Client: The target is a Streptomyces ribbon-helix-helix protein, CopG domain-containing.

Target sequence: MRADDSTARPGRLVWMDTDLWKQQVKRRAEDDGLARARSRVLEALLTAYAEGSLDAPVPAGSTFGTAERGGCRVYLAESVCERAETRWKRQEQARRGGVPGFGLLCEVLLREYAEGRVELRITAAPAGSTGSTGNTGSMAA

Starting minibinder: SPPVVYISVILTDKMLAEARAVQLRRLREALSPEEYRRAAREVEEAFARRGRGGYEFRFELRVV

The predicted pose of the binder on its target:
């Protein structure tokens, strides 16, 4: 993805668990140094999901009526949303059940982050590096 | 253990400053003062480039 493509991040309202977004994710992001980058956190999760590197397991017997949901404003690259929704629609059609909602996908991925099953940090690396288990110029080094 | 996924990202200066501060705090808590000074200099140099000079910033994502 080119840097200029990332500037098209229109605001949208996503109907999801407000406590998860406004409190749990916020607190986790603060610990990670990403408090002002929550939308980028969500975008990274969606990107990993779209590429197959992260799963979005919907819990069996979910209690959808117990969470207080509302419109949460997020800023996401449209191409990432489209790719993630493509996989999500296929996944949910195969599972059979309710109509797939983008908010549920966001909730599932954000819960994995907030509860510590997914870790994120910012690193610096030589431009054009391919993925590896190590970082050149790592901030943790 | 699962592989690490790297996701290219463009962050504002404010976002980068926060990430830098957290990384330096973690190093200070984990290292002796001399080890910290060396490691902190490397972190500051990486962030000063801001994706220039052949470096870019990425999310490092791990499934635990």
């Amino acid at each position: 993805m080119r840097a200029d493509d990332s500037t098209a991040r229109p605001g949208r309202l996503v109907w999801m668990d407000t406590d998860l977004w406004k409190q749990q994710v916020k607190r986790r992001a603060e610990d990670d140094g990403l408090a002002r980058a929550r939308s980028r956190v969500l975008e990274a999760l969606l990107t990993a999901y779209a590429e197959g590197s992260l799963d979005a397991p919907v819990p069996a017997g979910s209690t959808f009526g117990t969470a207080e949901r509302g419109g949460c404003r997020v800023y996401l690259a449209e191409s990432v949303c489209e790719r993630a929704e493509t996989r999500w629609k296929r996944q949910e059609q195969a599972r059979r059940g309710g109509v797939p909602g983008f908010g549920l996908l966001c909730e599932v991925l954000l819960r994995e982050y907030a509860e510590g099953r997914v870790e994120l940090r910012i690193t610096a690396a030589p431009a054009g590096s391919t993925g590896s288990t190590g970082n050149t110029g790592s901030m943790a080094a | 253990s699962p592989p690490v996924v790297y996701i290219s990202v463009i962050l504002t200066d404010k976002m980068l400053a926060e990430a830098r501060a957290v990384q330096l705090r973690r190093l200070r808590e984990a290292l002796s003062p001399e080890e910290y000074r060396r490691a902190a200099r490397e972190v500051e140099e990486a962030f000063a480039r801001r994706g220039r000079g052949g470096y870019e910033f990425r999310f490092e994502l791990r499934v635990v």

All structures and binding changes here are computed predictions, not observations.

How do the binder swaps K14R and E42L alter recognition of the target?

Consultant: Predicted recognition worsens. Binder K14 only grazes target R36, and binder E42 has no lasting contact. The variant cannot be placed reliably, so contacts don't explain the loss. The starting design remains the parent, the best so far, on which the next variant is built.

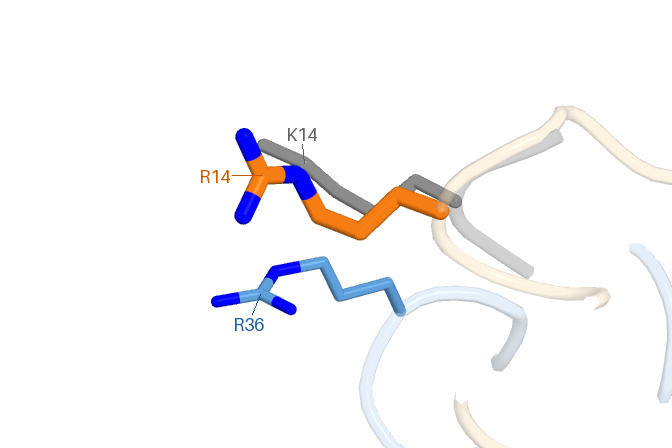
K14R beside target R36, with the old side chain gray, the new one orange and target residues blue. Each close-up shows one of several predicted models, with close polar atoms joined by dashes; the description keeps to bonds found in a majority of the models.

Client: Following L27F and L61F, how does the binder compare with the parent?

Consultant: It is predicted to bind far worse. In the parent, L27 brushes target A140, while L61, on the second strand, rests against target V118 and L120. Both swaps add bulk, but without a dependable pose neither can be singled out.

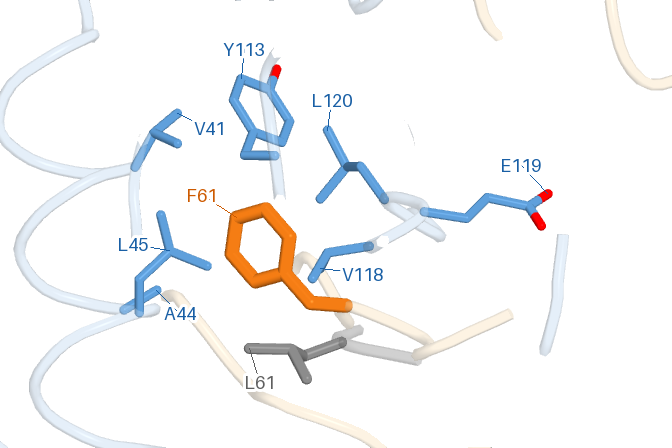
L61F among target A44, L45, V118 and L120.

Client: Do V5R and F57P strengthen or weaken the complex?

Consultant: Neither, by prediction, so the parent stays. Binder R5 keeps valine's contact with target S53 and adds a hydrogen bond to its backbone. Binder F57 lay against target I122 and A124, whereas proline only skims I122 and T123. The pose shifts, and new contacts, such as binder V9 with target A44, may compensate.

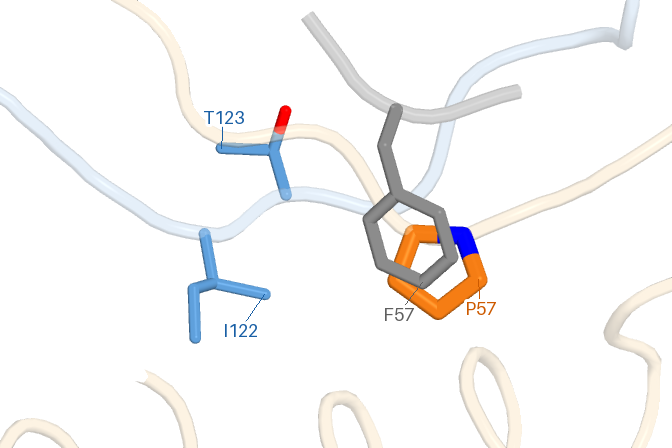
F57P near target I122 and T123, with the old binder laid onto the new pose.

Client: Do I7T and R62V make the binder less effective?

Consultant: Yes, modelled binding is weaker, with no trustworthy pose. Binder I7 covers target A44 and T47, a patch that may suit smaller, polar threonine poorly. Binder R62 pairs with target E119 through the backbone; valine removes its positive charge from beside target R121, yet the combination still loses.

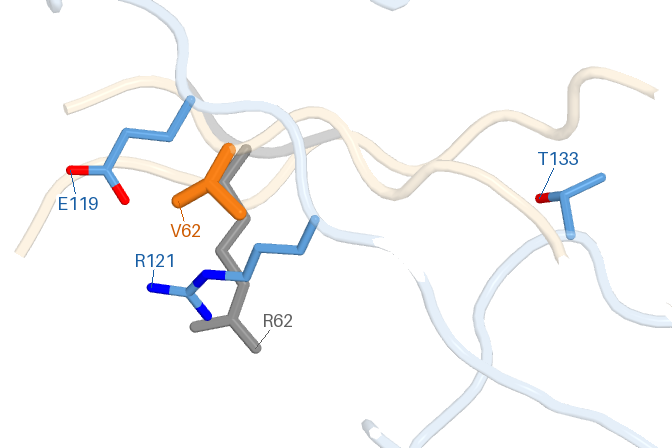
R62V near target E119 and R121.

Client: Is the variant with R26K, E56V and V63I worse at binding than the parent?

Consultant: No, it's predicted to be better, and becomes the parent. Binder K26 preserves arginine's salt bridge to target D32 and hydrogen bond to the D31 backbone. Binder V56 keeps the backbone pairing with target A125, and I63 settles against target L54, which valine hardly reached. Binder Q23 also gains a hydrogen bond to target I122's backbone. Valine's preference for strands and isoleucine's extra reach may both help.

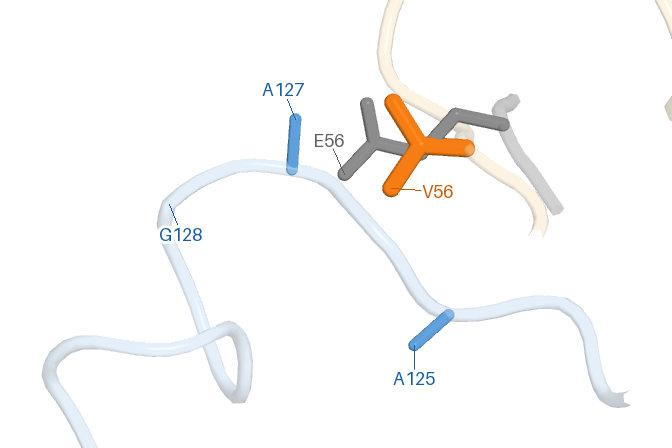
E56V beside target A125, A127 and G128.

Client: How do V9Q and V22A alter recognition?

Consultant: It worsens in the prediction. Binder V9, in a loop, trades packing against target R40 and A44 for a hydrogen bond to R40. On the first helix, alanine at 22 keeps target D32 but loses G33. The pose shifts, and binder E18 gives up hydrogen bonds to the backbone of target A35 and R36, which new bonds to target D31 apparently don't offset.

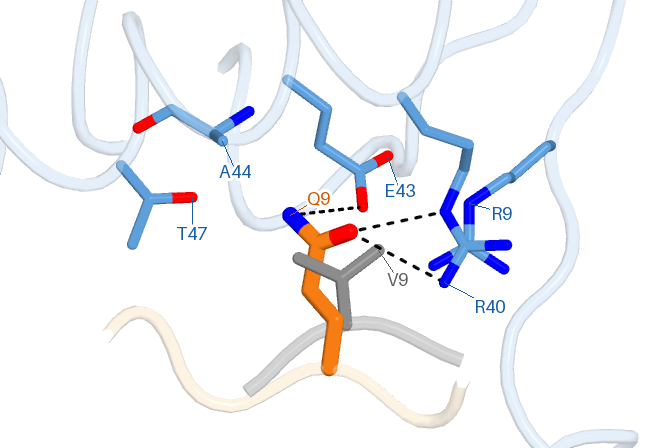
V9Q near target R40, E43 and A44.

Client: With I7V and V9Q, how does binding compare with the parent's?

Consultant: It is expected to be far worse, and no reliable pose emerges. The parent's I7 and V9 together cover target R40, A44, T47 and A48. Shortening one and making the other polar plausibly strips nonpolar cover from that helix.

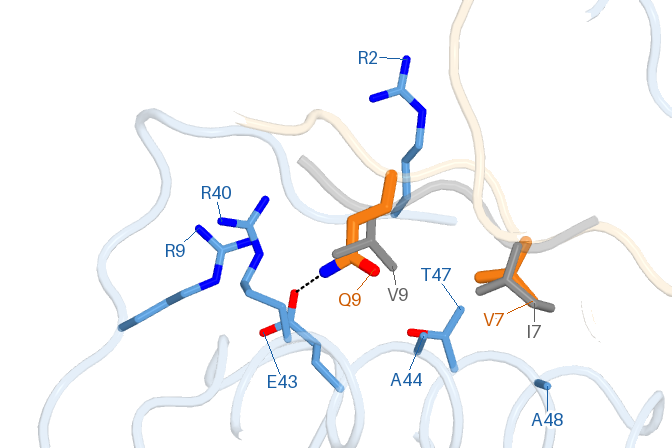
I7V and V9Q beside target R40, A44, T47 and A48.

Client: Do S8N and I10T strengthen or weaken the complex?

Consultant: They strengthen the modelled complex, and both carry forward. Binder S8 had no stable contact, and asparagine just brushes target T130. Binder T10 retains the backbone hydrogen bond to target R40 and adds contact with D4. Elsewhere, binder K14 meets target R36, and binder R58 meets target A125. A polar residue may suit a loop position where isoleucine had no steady packing, though neither swap is tested alone.

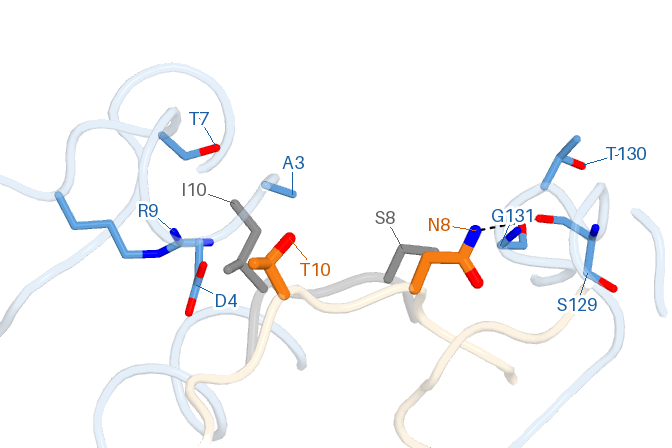
I10T and S8N with target D4, T7 and T130.

Client: Do M15Q and V22A render the binder less effective?

Consultant: No, it is computed to be more effective, and this becomes the parent. Binder M15, on the first helix, leaned on target R36 and A37; glutamine instead hydrogen-bonds to the R36 backbone. Alanine at 22 again loses target G33, and binder R25 replaces K26 in bonding to target D31's backbone. V22A has now appeared in both a loss and a gain, suggesting that its partner swap matters.

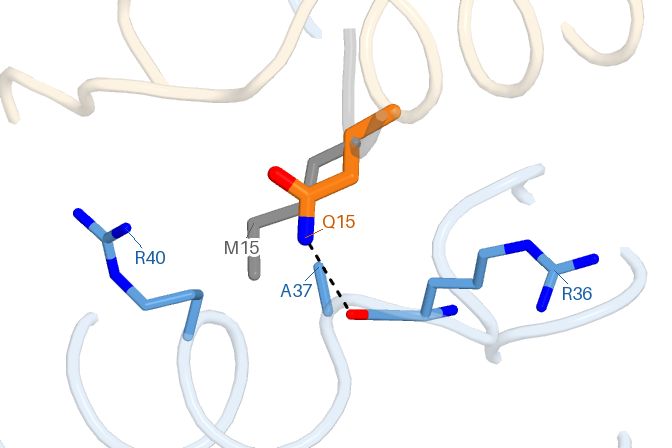
M15Q beside target R36, A37 and R40.

Client: Is the variant with V4Y, V9W and Y55Q worse than the parent?

Consultant: Yes, predicted binding is far worse, with no credible pose. Binder V4 and V9 make only glancing contacts in this parent, while Y55 lies against target A125 and P126. Losing that ring could hurt, as could crowding the loop with tryptophan.

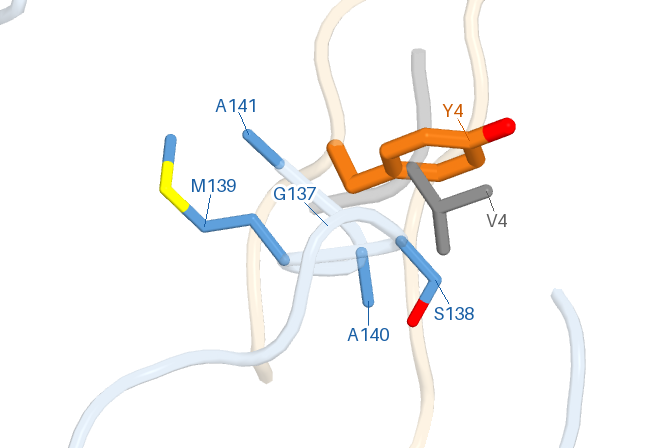
V4Y near target S138, M139 and A140.

Client: What do V56L, R58K and F59Y do to recognition?

Consultant: They worsen it greatly in the prediction. Binder positions 56 and 58 keep their backbone pairing, and K58 even adds hydrogen bonds to target A127 and S129. But binder F59 sat among target L34, R40, V41, A44, L120 and I122, and tyrosine loses the first three. Its hydroxyl may be unwelcome in this largely nonpolar pocket, though the other swaps could contribute.

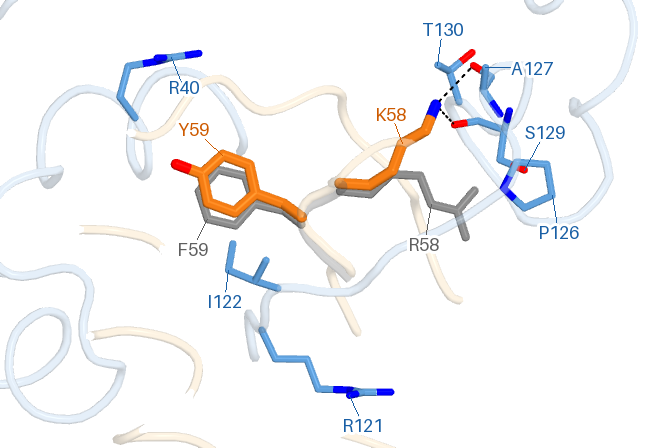
F59Y and R58K with target R40, I122, A127 and S129.

Client: Following L11E and F57D, how does the binder compare?

Consultant: It is predicted to bind far worse, and its placement is uncertain. Binder L11 and F57 both touch target I122, with F57 also reaching A124. Burying two carboxylates against that greasy surface would probably be costly, and they may repel each other.

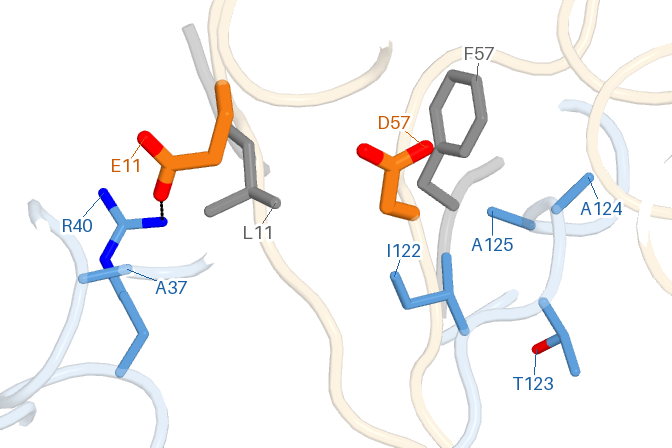
F57D and L11E near target R40, I122 and A124.

Client: Do V5R, F57P and L61H strengthen or weaken the complex?

Consultant: They sharply weaken the predicted complex, which adopts a different pose. Binder R5 leaves target S53 for L54, R117 and E119, and binder P57 meets target D32 and I122. Histidine at 61 loses leucine's hold on target V118 and L120. Since V5R and F57P together were neutral in an earlier parent, the more polar histidine is the likeliest cause.

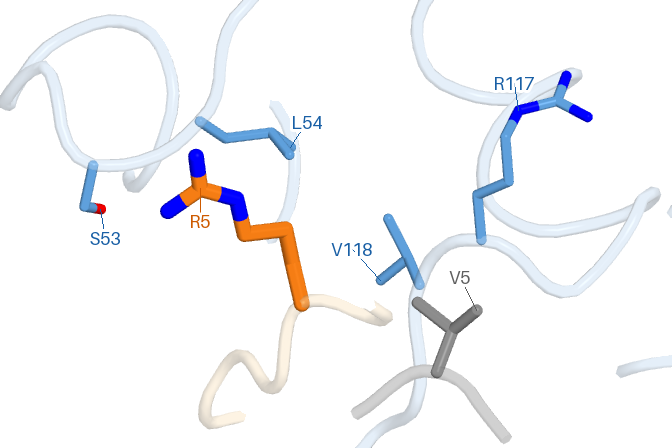
V5R near target S53, L54 and R117, with the old binder laid onto the new pose.

Client: Do Y6T, A19K and G54V make the binder less effective?

Consultant: Yes, much less by prediction, leaving no dependable pose. Binder Y6 touches target T123, A19 sits against target G33 and I122, and G54 pairs with target A127's backbone. Lysine may not fit alanine's space, and valine may restrict a loop that relies on glycine's flexibility.

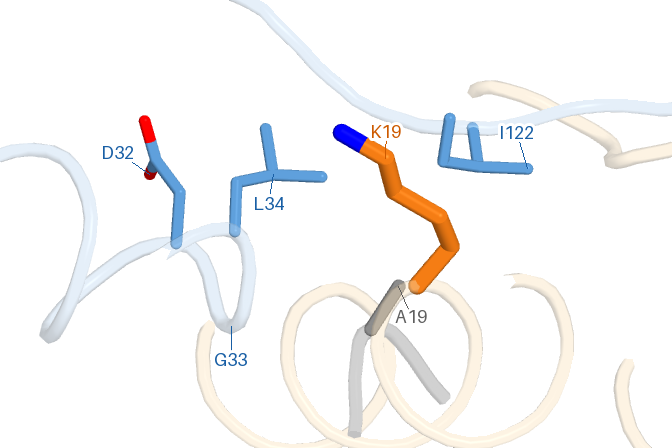
A19K near target G33, L34 and I122, with the variant laid onto the parent's pose.

Client: Is the variant with V4S and Y55I worse at binding?

Consultant: Yes, it is modelled as worse. Serine loses binder V4's faint contact with target G134. Isoleucine only skims target A124 through A127, where tyrosine lay against A125 and P126. A flat ring probably suits that stretch better, and a new salt bridge from binder R62 to target E119 doesn't rescue the variant.

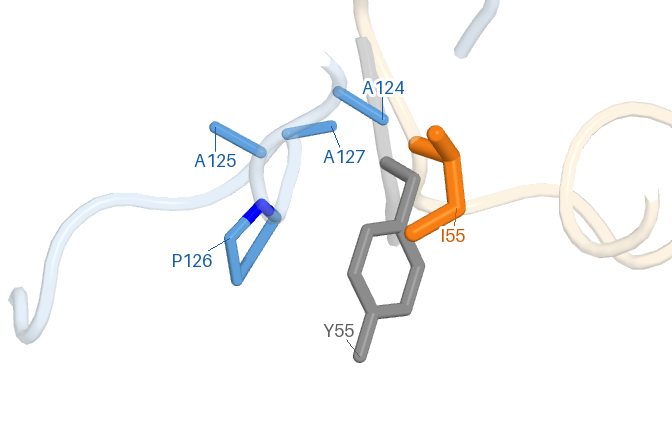
Y55I along target A124, A125, P126 and A127.

Client: How do K14E and L61F alter recognition?

Consultant: Predicted recognition is about unchanged, so the parent stays. Glutamate at 14 removes a like charge beside target R36 but scarcely touches it. Binder F61 keeps target V118 and L120 and adds A44 and L45, while binder L11 loses target I122. Phenylalanine seems to fit here, so its earlier loss may reflect L27F or the different parent.

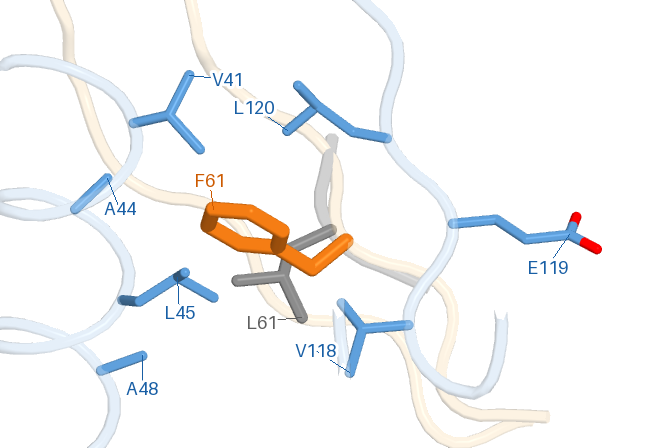
L61F among target A44, L45, V118 and L120.

Client: With F59A and V64N, how does the binder compare with the parent?

Consultant: It is expected to bind far worse. Binder A59 reaches only target L120, leaving most of phenylalanine's pocket empty. Binder N64 keeps valine's backbone pairing with target R117 and adds hydrogen bonds to G116 and E119, so the vacated pocket is the more plausible cause.

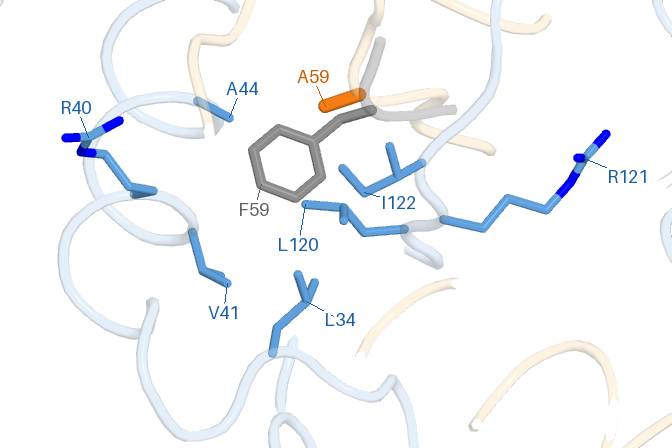
F59A among target L34, R40, V41, A44, L120 and I122.

Client: Do V56F and E60W strengthen or weaken the complex?

Consultant: They weaken it greatly in the prediction. Binder F56 loses valine's backbone pairing with target A125. Binder W60 stays paired with target R121 but cannot form glutamate's salt bridge. The pose shifts, separating binder F59 from target V41 and binder L61 from target V118, which suggests the bulky rings unsettle the strand.

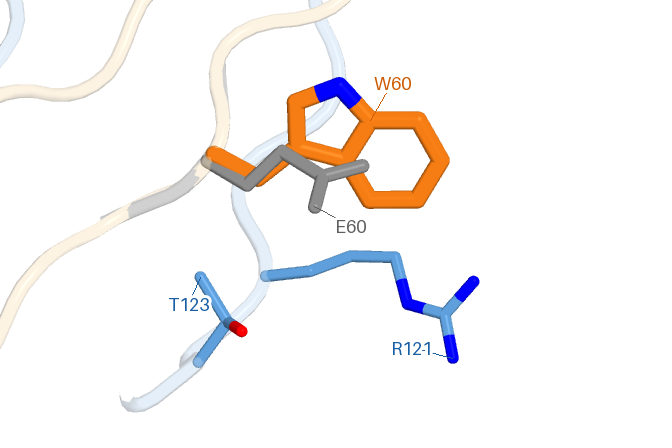
E60W beside target R121 and T123.

Client: Which design is best overall, and what does this target want?

Consultant: The best carries S8N, I10T, M15Q, V22A, R26K, E56V and V63I. It is predicted to bind far better than the start, with a confidently modelled interface.

Final sequence: SPPVVYINVTLTDKQLAEARAAQLRKLREALSPEEYRRAAREVEEAFARRGRGGYVFRFELRIV

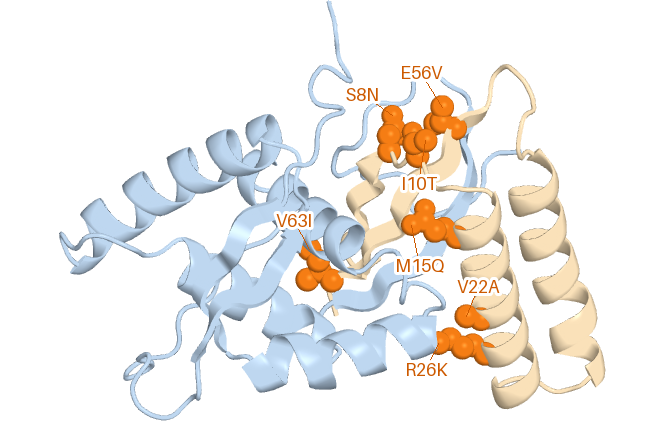
The final complex, with the target pale blue, the binder pale orange and side chains that differ from the start as orange spheres.

Consultant: The predictions favor a binder whose residues 54 to 64 pair, backbone to backbone, with target R117 to A127. Along that stretch they favor phenylalanine at 59 for the nonpolar pocket, leucine or phenylalanine at 61 against target V118 and L120, tyrosine at 55 against target P126, and glutamate at 60 opposite target R121. Valine at 56 and isoleucine at 63 suit the strand, and position 57 tolerates proline in one setting.

Elsewhere, they favor nonpolar binder I7 against the target helix, and L11 and small A19 beside target I122. Polar groups on the binder's first helix meet the target's R36 backbone and acidic D31 and D32.

They disfavor shrinking F59 or giving it a hydroxyl, placing charges against target I122, making binder positions 7, 9 or 61 polar, and putting large rings at 56 and 60. Every variant combines swaps, so these preferences for individual positions remain inferences.